Side-chain substitutions in a minibinder against a Halorubrum sensor histidine kinase

The target is a sensor histidine kinase from Halorubrum.

Target sequence: MASKPPVHGSSAHTEEFVIDLVAEGIENARGPNSAGIVVSVDANHTLRIEIEAANELNWELDARIANGSLEIGRAFNDGDGVPDDVIPNWVKRVGGVVVDRMEEGRV

Starting binder sequence: LREEIRRIFRELYGPFRATRRTARRRGREGLRRFFREIKEADIGYFAQFFESEEEAREALDEAIEEEVEVLIQ

Modelled complex:
């Protein structure tokens, strides 16, 4: 699936890709380098980011992009909502890479 | 040996719920593209089980095709 401009209107847009955590300097420490990403963007600039890494429970972020940064509204670990201060740094770092990747997808 | 690699592959990536949920929408080629990206990121991890990186890549290509078929049914 080729990268595309931000979605407008009410339709959801989904992208899938892989992040090499080690290449991004993100320490997961649990296994292989890859993180599978599924990101959905709706018409209101709301993102749902699903993060799947080997030997980790999955993470899901409800977030938005504001001023080139990811603002996380809700986070879920294996479907359980967690407070912001429980979100591991590596998950927040992955969120940042997702924003960069979506912005770079136009080039 | 290749059965063991397939088992490891499934243990590592089989739990990817979002990947499984979206598999039919992605199709075989979309899933292959995704797992090839995983292969490139993780080749260093898998190469330790083989005499060469080339052998590891061949084993992973086989595991990818098998997993794609499992996900598509």
């Amino acid at each position: 699936m080729a990268s595309k401009p931000p979605v407008h209107g009410s339709s959801a847009h989904t992208e899938e890709f892989v992040i090499d955590l080690v290449a991004e300097g993100i320490e997961n420490a649990r296994g292989p380098n890859s993180a599978g990403i599924v990101v959905s963007v709706d018409a209101n600039h709301t993102l749902r980011i699903e993060i799947e890494a080997a030997n980790e429970l999955n993470w899901e972020l409800d977030a938005r992009i504001a001023n080139g940064s990811l603002e996380i509204g809700r986070a879920f670990n294996d479907g359980d909502g967690v407070p912001d201060d429980v979100i591991p740094n590596w998950v927040k770092r992955v969120g940042g890479v997702v924003v960069d990747r979506m912005e770079e997808g136009r080039v | 040996l290749r059965e063991e690699i397939r088992r490891i592959f499934r243990e590592l990536y089989g739990p990817f719920r979002a990947t499984r949920r979206t598999a039919r929408r992605r199709g075989r080629e979309g899933l292959r593209r995704f797992f090839r990206e995983i292969k490139e990121a993780d080749i260093g991890y898998f190469a330790q089980f083989f005499e060469s990186e080339e052998e590891a890549r061949e084993a992973l290509d086989e595991a990818i095709e098998e997993e794609v078929e499992v996900l598509i049914q």

All structures here are computed models of the binder with its target, and all binding outcomes are predictions drawn from them rather than measurements.

The first design carries the binder substitution p.Ile38Val, and predicted binding is essentially unchanged. Ile38, in the binder's third helix, rests against target Val18 and Ser34. Valine, one carbon smaller, reaches only Val18, which suggests that the contact with Ser34 is dispensable here. The starting binder remains the parent sequence, on which the next design is built.

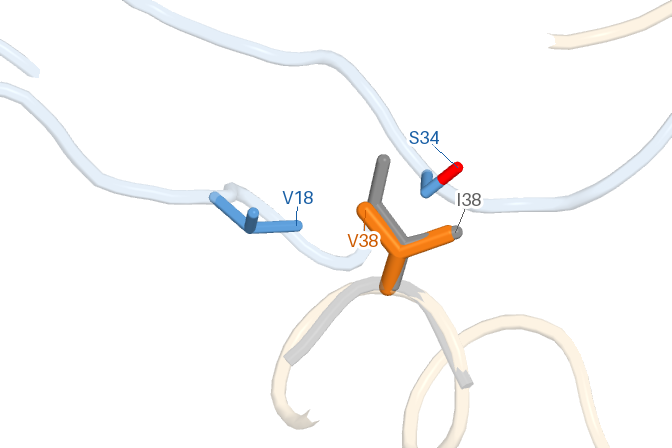
The p.Ile38Val substitution beside target Val18 and Ser34, with the old side chain in gray, the new one in orange and target residues in blue. In every panel, a dashed line is a polar contact in that particular model; some don't hold up in repeat predictions, and the text doesn't count them.

With p.Ala18Val, in the second helix, predicted binding is much weaker. Binder Ala18 lies against target Val38 and Glu50 while its backbone hydrogen-bonds to target Glu52. The variant cannot be placed reliably on the target, so its contacts are unknown, but a branched side chain may be too bulky for so close an approach. Alanine is retained.

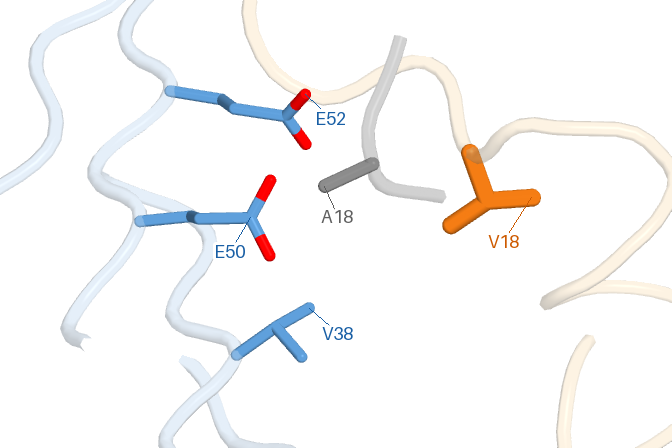
The p.Ala18Val variant laid onto the parent pose, with target Val38, Glu50 and Glu52.

The substitution p.Asp42Asn, in the third helix, greatly weakens predicted binding. Binder Asp42 touches target Pro32 and forms hydrogen bonds with Ser34 and the backbone of Asn33 and Ser34. Asparagine has nearly the same shape, yet gives no dependable model of the complex. It removes the charge and replaces an acceptor oxygen with a donor group, which probably suits the target's backbone amides less well. The parent sequence keeps aspartate.

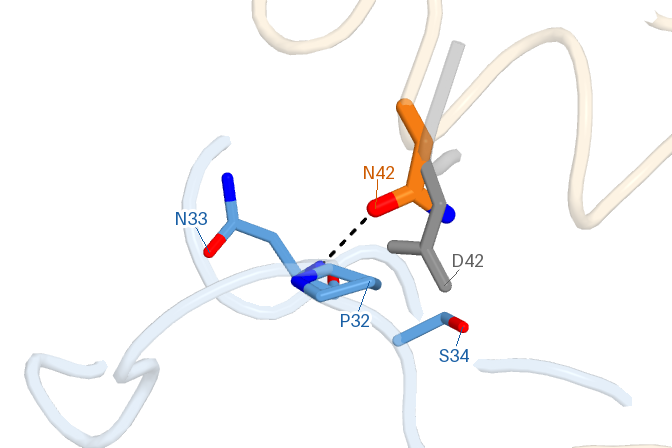
The p.Asp42Asn substitution with target Pro32, Asn33 and Ser34.

Next comes p.Arg26Leu, in the second helix, for which predicted binding is far weaker. Binder Arg26 lies against Glu16, on an acidic stretch of target strand, whereas the leucine variant has no well-defined position on the target. A shorter, uncharged side chain is plausibly a poor partner for that surface, and the substitution is dropped.

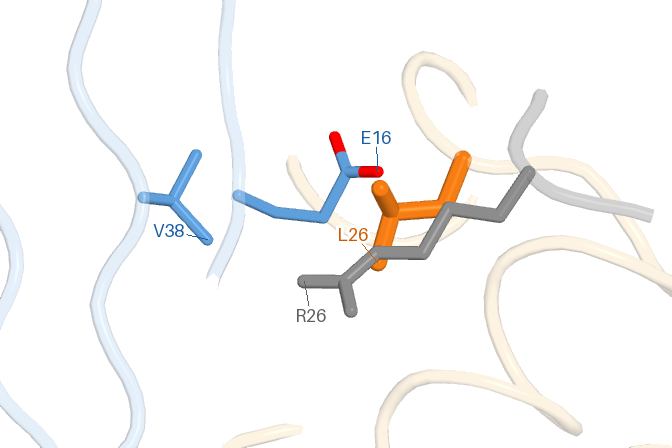
The p.Arg26Leu substitution with target Glu16 and Val38.

A design combining p.Ala18Ile and p.Tyr45Arg gives much weaker predicted binding. In the parent sequence, Ala18 sits close to target Val38, Glu50 and Glu52, and Tyr45, in the third helix, leans on target Pro32. No reliable arrangement emerges for the variant. Crowding at binder position 18 would agree with the valine result, but losing an aromatic ring beside proline could also matter, and the two effects cannot be separated. Neither substitution is kept.

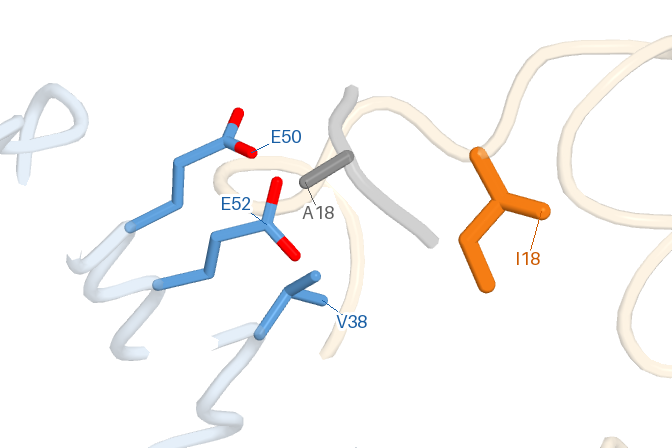
The p.Ala18Ile substitution, with the variant laid onto the parent pose beside target Val38, Glu50 and Glu52.

When p.Glu37Trp is made in the third helix, predicted binding weakens sharply. Binder Glu37 contacts target Val18 and hydrogen-bonds to its backbone. Tryptophan cannot accept a hydrogen bond as a carboxylate does, and its large ring may be hard to fit beside the strand. Both explanations are inferences, since the variant's placement is uncertain. Glutamate stays.

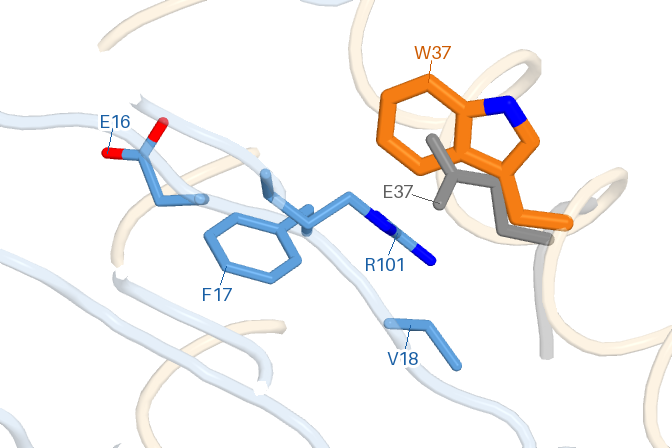
The p.Glu37Trp substitution with target Glu16, Phe17, Val18 and Arg101.

With p.Thr22Ala, in the second helix, predicted binding is stronger. Binder Thr22 has no consistent contact with the target, but the smaller alanine settles against target Glu16. Binder Arg26 now forms a salt bridge with that glutamate, and binder Phe16 reaches target Gly36. In exchange, binder Ala18 leaves target Val38 and Glu50, and binder Arg21 loses its salt bridge to Glu50. Trimming the side chain appears to let the helix shift toward target Glu16. This design becomes the parent sequence.

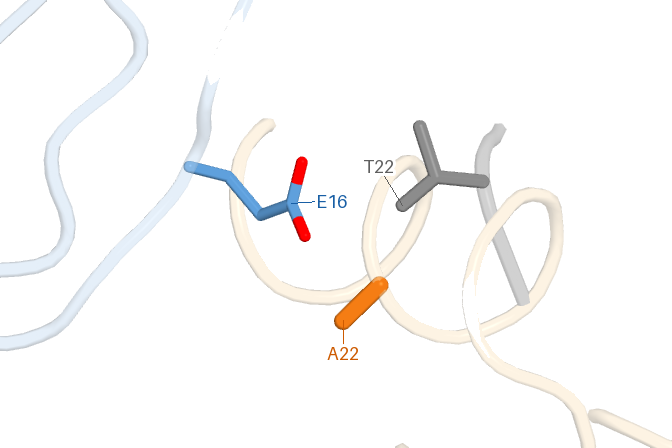
The p.Thr22Ala substitution beside target Glu16, with the old binder laid onto the new pose.

Introducing p.Leu12Arg and p.Ile38Val together strengthens predicted binding. In the binder's first helix, Leu12 touches target Ala54, whereas Arg12 lies against target Pro32 and hydrogen-bonds to Ser34. Binder position 38 again keeps target Val18 and gives up Ser34. Elsewhere, binder Ala22 meets target Val38, binder Glu37 meets target Phe17, and binder Arg26 hydrogen-bonds to the backbone of target Thr14, while binder Asp42 and Tyr45 part from Pro32.

Arginine's long stem and polar tip plausibly suit a site offering both a proline ring and a serine. The earlier neutral result for valine also points toward arginine, although that test used a different parent sequence and arginine is never tried alone. Both substitutions are carried forward.

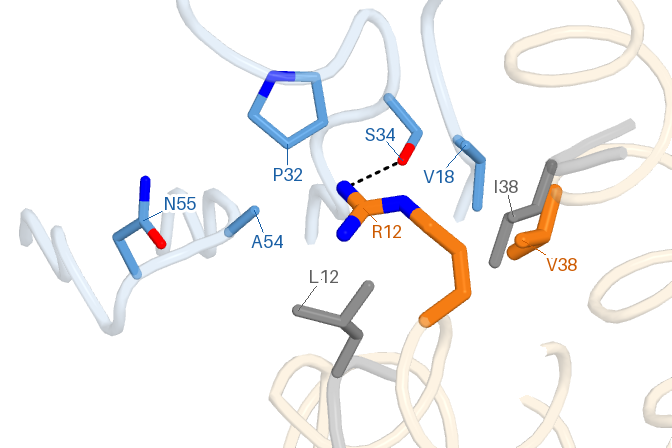
The p.Leu12Arg and p.Ile38Val substitutions with target Val18, Pro32, Ser34, Ala54 and Asn55.

For p.Gly14Arg, at the end of the first helix, predicted binding is much weaker. Binder Gly14 makes no lasting contact with the target and the variant has no trustworthy placement, so contacts do not explain the result. Glycine often ends a helix with backbone angles that other residues adopt poorly, and it may help shape the following loop. It remains in the parent sequence.

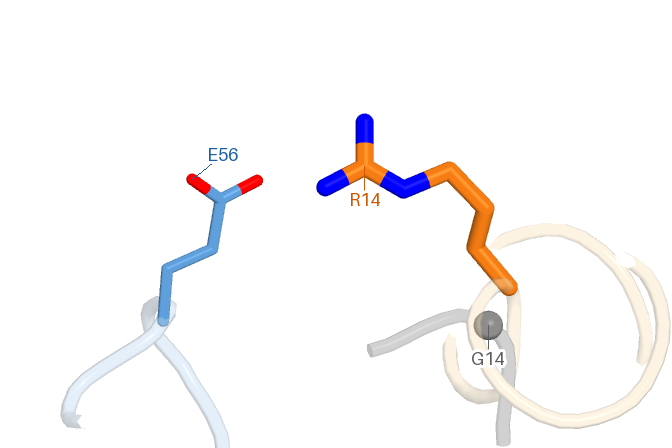
The p.Gly14Arg variant laid onto the parent pose near target Glu56.

The substitution p.Val38Phe makes predicted binding weaker. Binder Val38 sits against target Val18, but the larger phenylalanine only grazes Val18 and Ser34. Binder Arg12 also loses target Pro32, binder Phe16 loses target Gly36, and the backbone of binder Ala41 no longer hydrogen-bonds to target Asn33. A site that accepts isoleucine or valine seems unable to take an aromatic ring without disturbing its neighbors. Valine is retained.

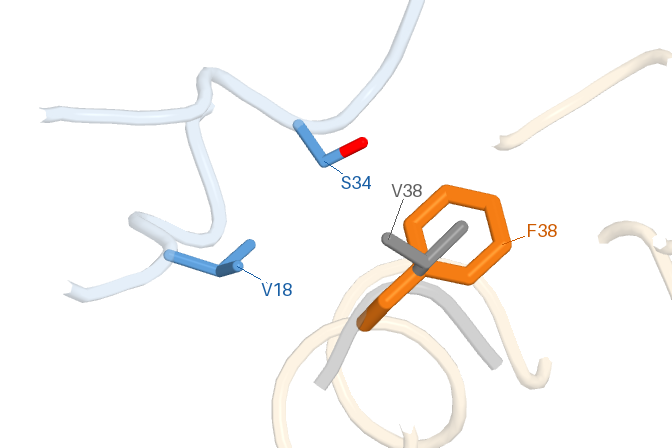
The p.Val38Phe substitution with target Val18 and Ser34.

In the design with p.Thr19Val, in the second helix, predicted binding is weaker. Binder Thr19 touches target Gly36, and its hydroxyl hydrogen-bonds to target Glu52 and the backbone of target Ile37. Valine puts a methyl group in place of that hydroxyl. It keeps the Gly36 contact and a backbone hydrogen bond to Glu52, and adds contacts with target Glu16 and Val38, but the side-chain hydrogen bonds disappear. The extra packing apparently does not repay their loss, and threonine stays.

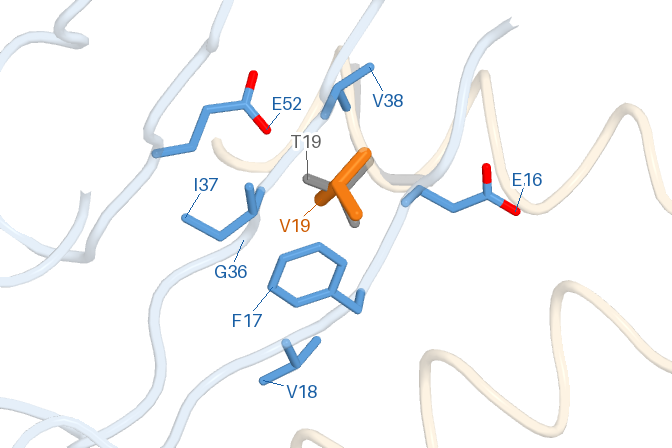
The p.Thr19Val substitution among target residues including Glu16, Gly36, Ile37, Val38 and Glu52.

Pairing p.Phe16Asp with p.Glu37Ser leaves predicted binding far weaker. Binder Phe16, in the loop between the first two helices, spreads across target Ser34, Ala35, Gly36, Glu52 and Ala53. Binder Glu37 touches target Phe17 and Val18 and bonds to the latter's backbone. The variant yields no convincing complex. Aspartate would replace a broad ring with a negative charge near Glu52, and serine may be too short to reach the strand, so either or both could be responsible. Both are discarded.

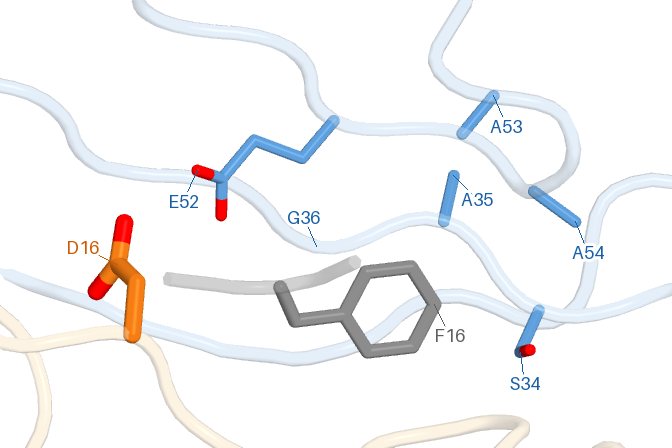
The p.Phe16Asp substitution, with the variant laid onto the parent pose beside target Ser34, Ala35, Gly36, Glu52, Ala53 and Ala54.

With p.Leu1Met, at the binder's amino terminus, predicted binding is stronger. Neither leucine nor methionine makes a persistent contact with the target, so the interface offers no explanation for the gain. The design becomes the new parent sequence.

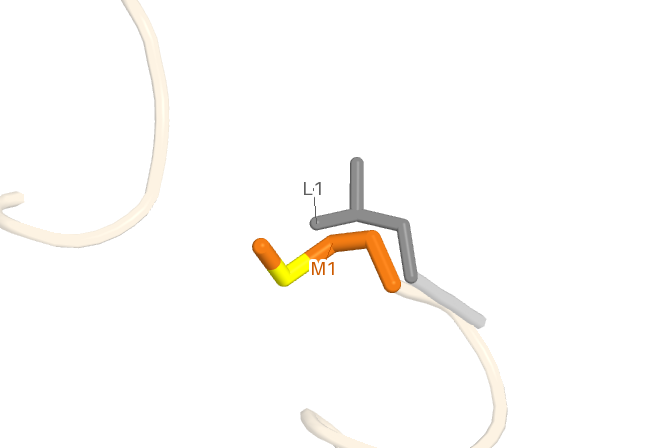
The p.Leu1Met substitution, with no target residue near enough to be drawn.

The next design carries p.Ala22Glu, and its predicted binding is much weaker. Binder Ala22 fits against target Glu16 and Val38, whereas the variant cannot be positioned with any certainty. Glutamate would bring both bulk and a like charge next to Glu16. Together with the advantage of alanine over threonine, this suggests a site suited to a small, uncharged residue. Alanine is kept.

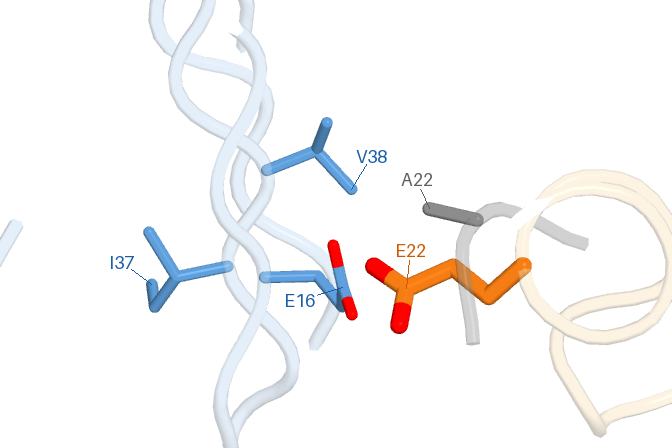
The p.Ala22Glu variant laid onto the parent pose, with target Glu16, Ile37 and Val38.

The charge reversal p.Arg26Glu weakens predicted binding. Binder Arg26 lies along target Glu16, forms a salt bridge with it and hydrogen-bonds to the backbone of target Thr14. Glutamate keeps none of these interactions, and binder Pro15 also loses target Ala54. New contacts arise between binder Arg12 and the target Ser34 backbone, binder Ala23 and target Glu16, and binder Asp42 and target Pro32, but they evidently do not compensate. As with leucine, the result fits a preference for a long, positive side chain, and arginine stays.

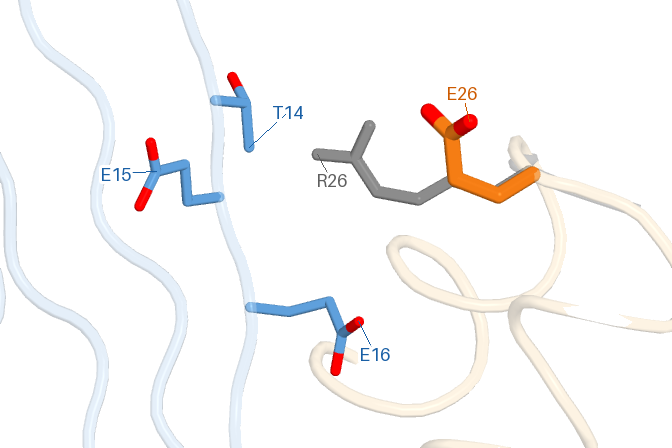
The p.Arg26Glu substitution with target Thr14, Glu15 and Glu16.

For p.Phe34Gln, in the third helix, predicted binding is far weaker. Binder Phe34 makes a nonpolar contact with target Val18, and the glutamine variant finds no reliable seat on the target. A polar amide probably covers valine less well than a ring does, and it might also disturb the binder's own packing. The parent sequence is unchanged.

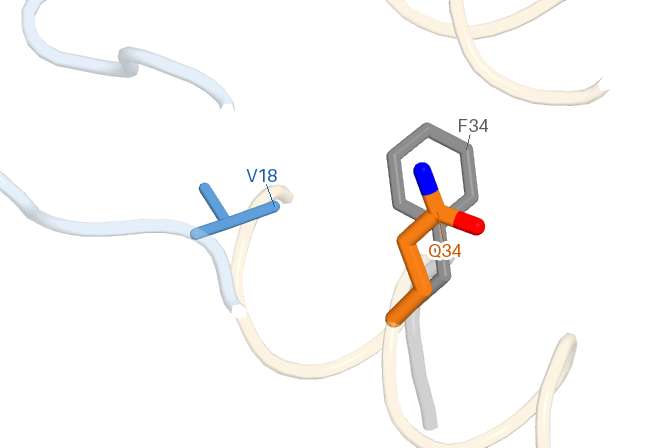
The p.Phe34Gln substitution beside target Val18.

The best design overall carries p.Leu1Met, p.Leu12Arg, p.Thr22Ala and p.Ile38Val. Its predicted binding is much stronger than that of the starting binder, and its interface is modeled with confidence.

Final binder sequence: MREEIRRIFRERYGPFRATRRAARRRGREGLRRFFREVKEADIGYFAQFFESEEEAREALDEAIEEEVEVLIQ

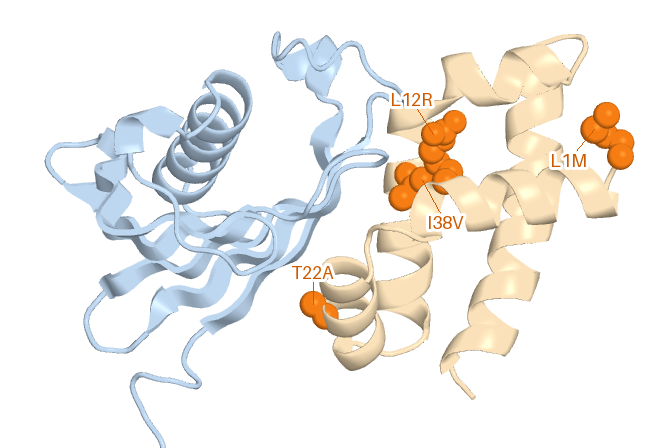
The whole final complex, with the target in pale blue, the binder in pale orange and the side chains that differ from the start as orange spheres.

Against this target, the predictions favor a binder that lies close to the strands and hydrogen-bonds to their backbone and that of the adjoining loop. The backbone of binder residues 17 to 19 engages target Glu52, and the hydroxyl of binder Thr19 links Glu52 with target Ile37. Small side chains are favored at binder positions 18 and 22, with arginine at 26 to meet target Glu16 and Thr14. Carboxylates are favored at binder positions 37 and 42, the first for the backbone of target Val18 and the second for that of Asn33 and Ser34.

For nonpolar contact with target Val18, the predictions favor phenylalanine at binder position 34 and valine or isoleucine at 38. Binder Phe16, lying across the target strands, and binder Arg12, beside target Pro32, also belong to the favored interface, though each is tested only alongside another substitution. The predictions argue against adding bulk at binder positions 18, 22, 37 or 38, removing the positive charge at 26, making 34 polar or replacing Gly14 with arginine. They also disfavor look-alike replacements at 19 and 42, which preserve a side chain's shape but change its hydrogen bonding.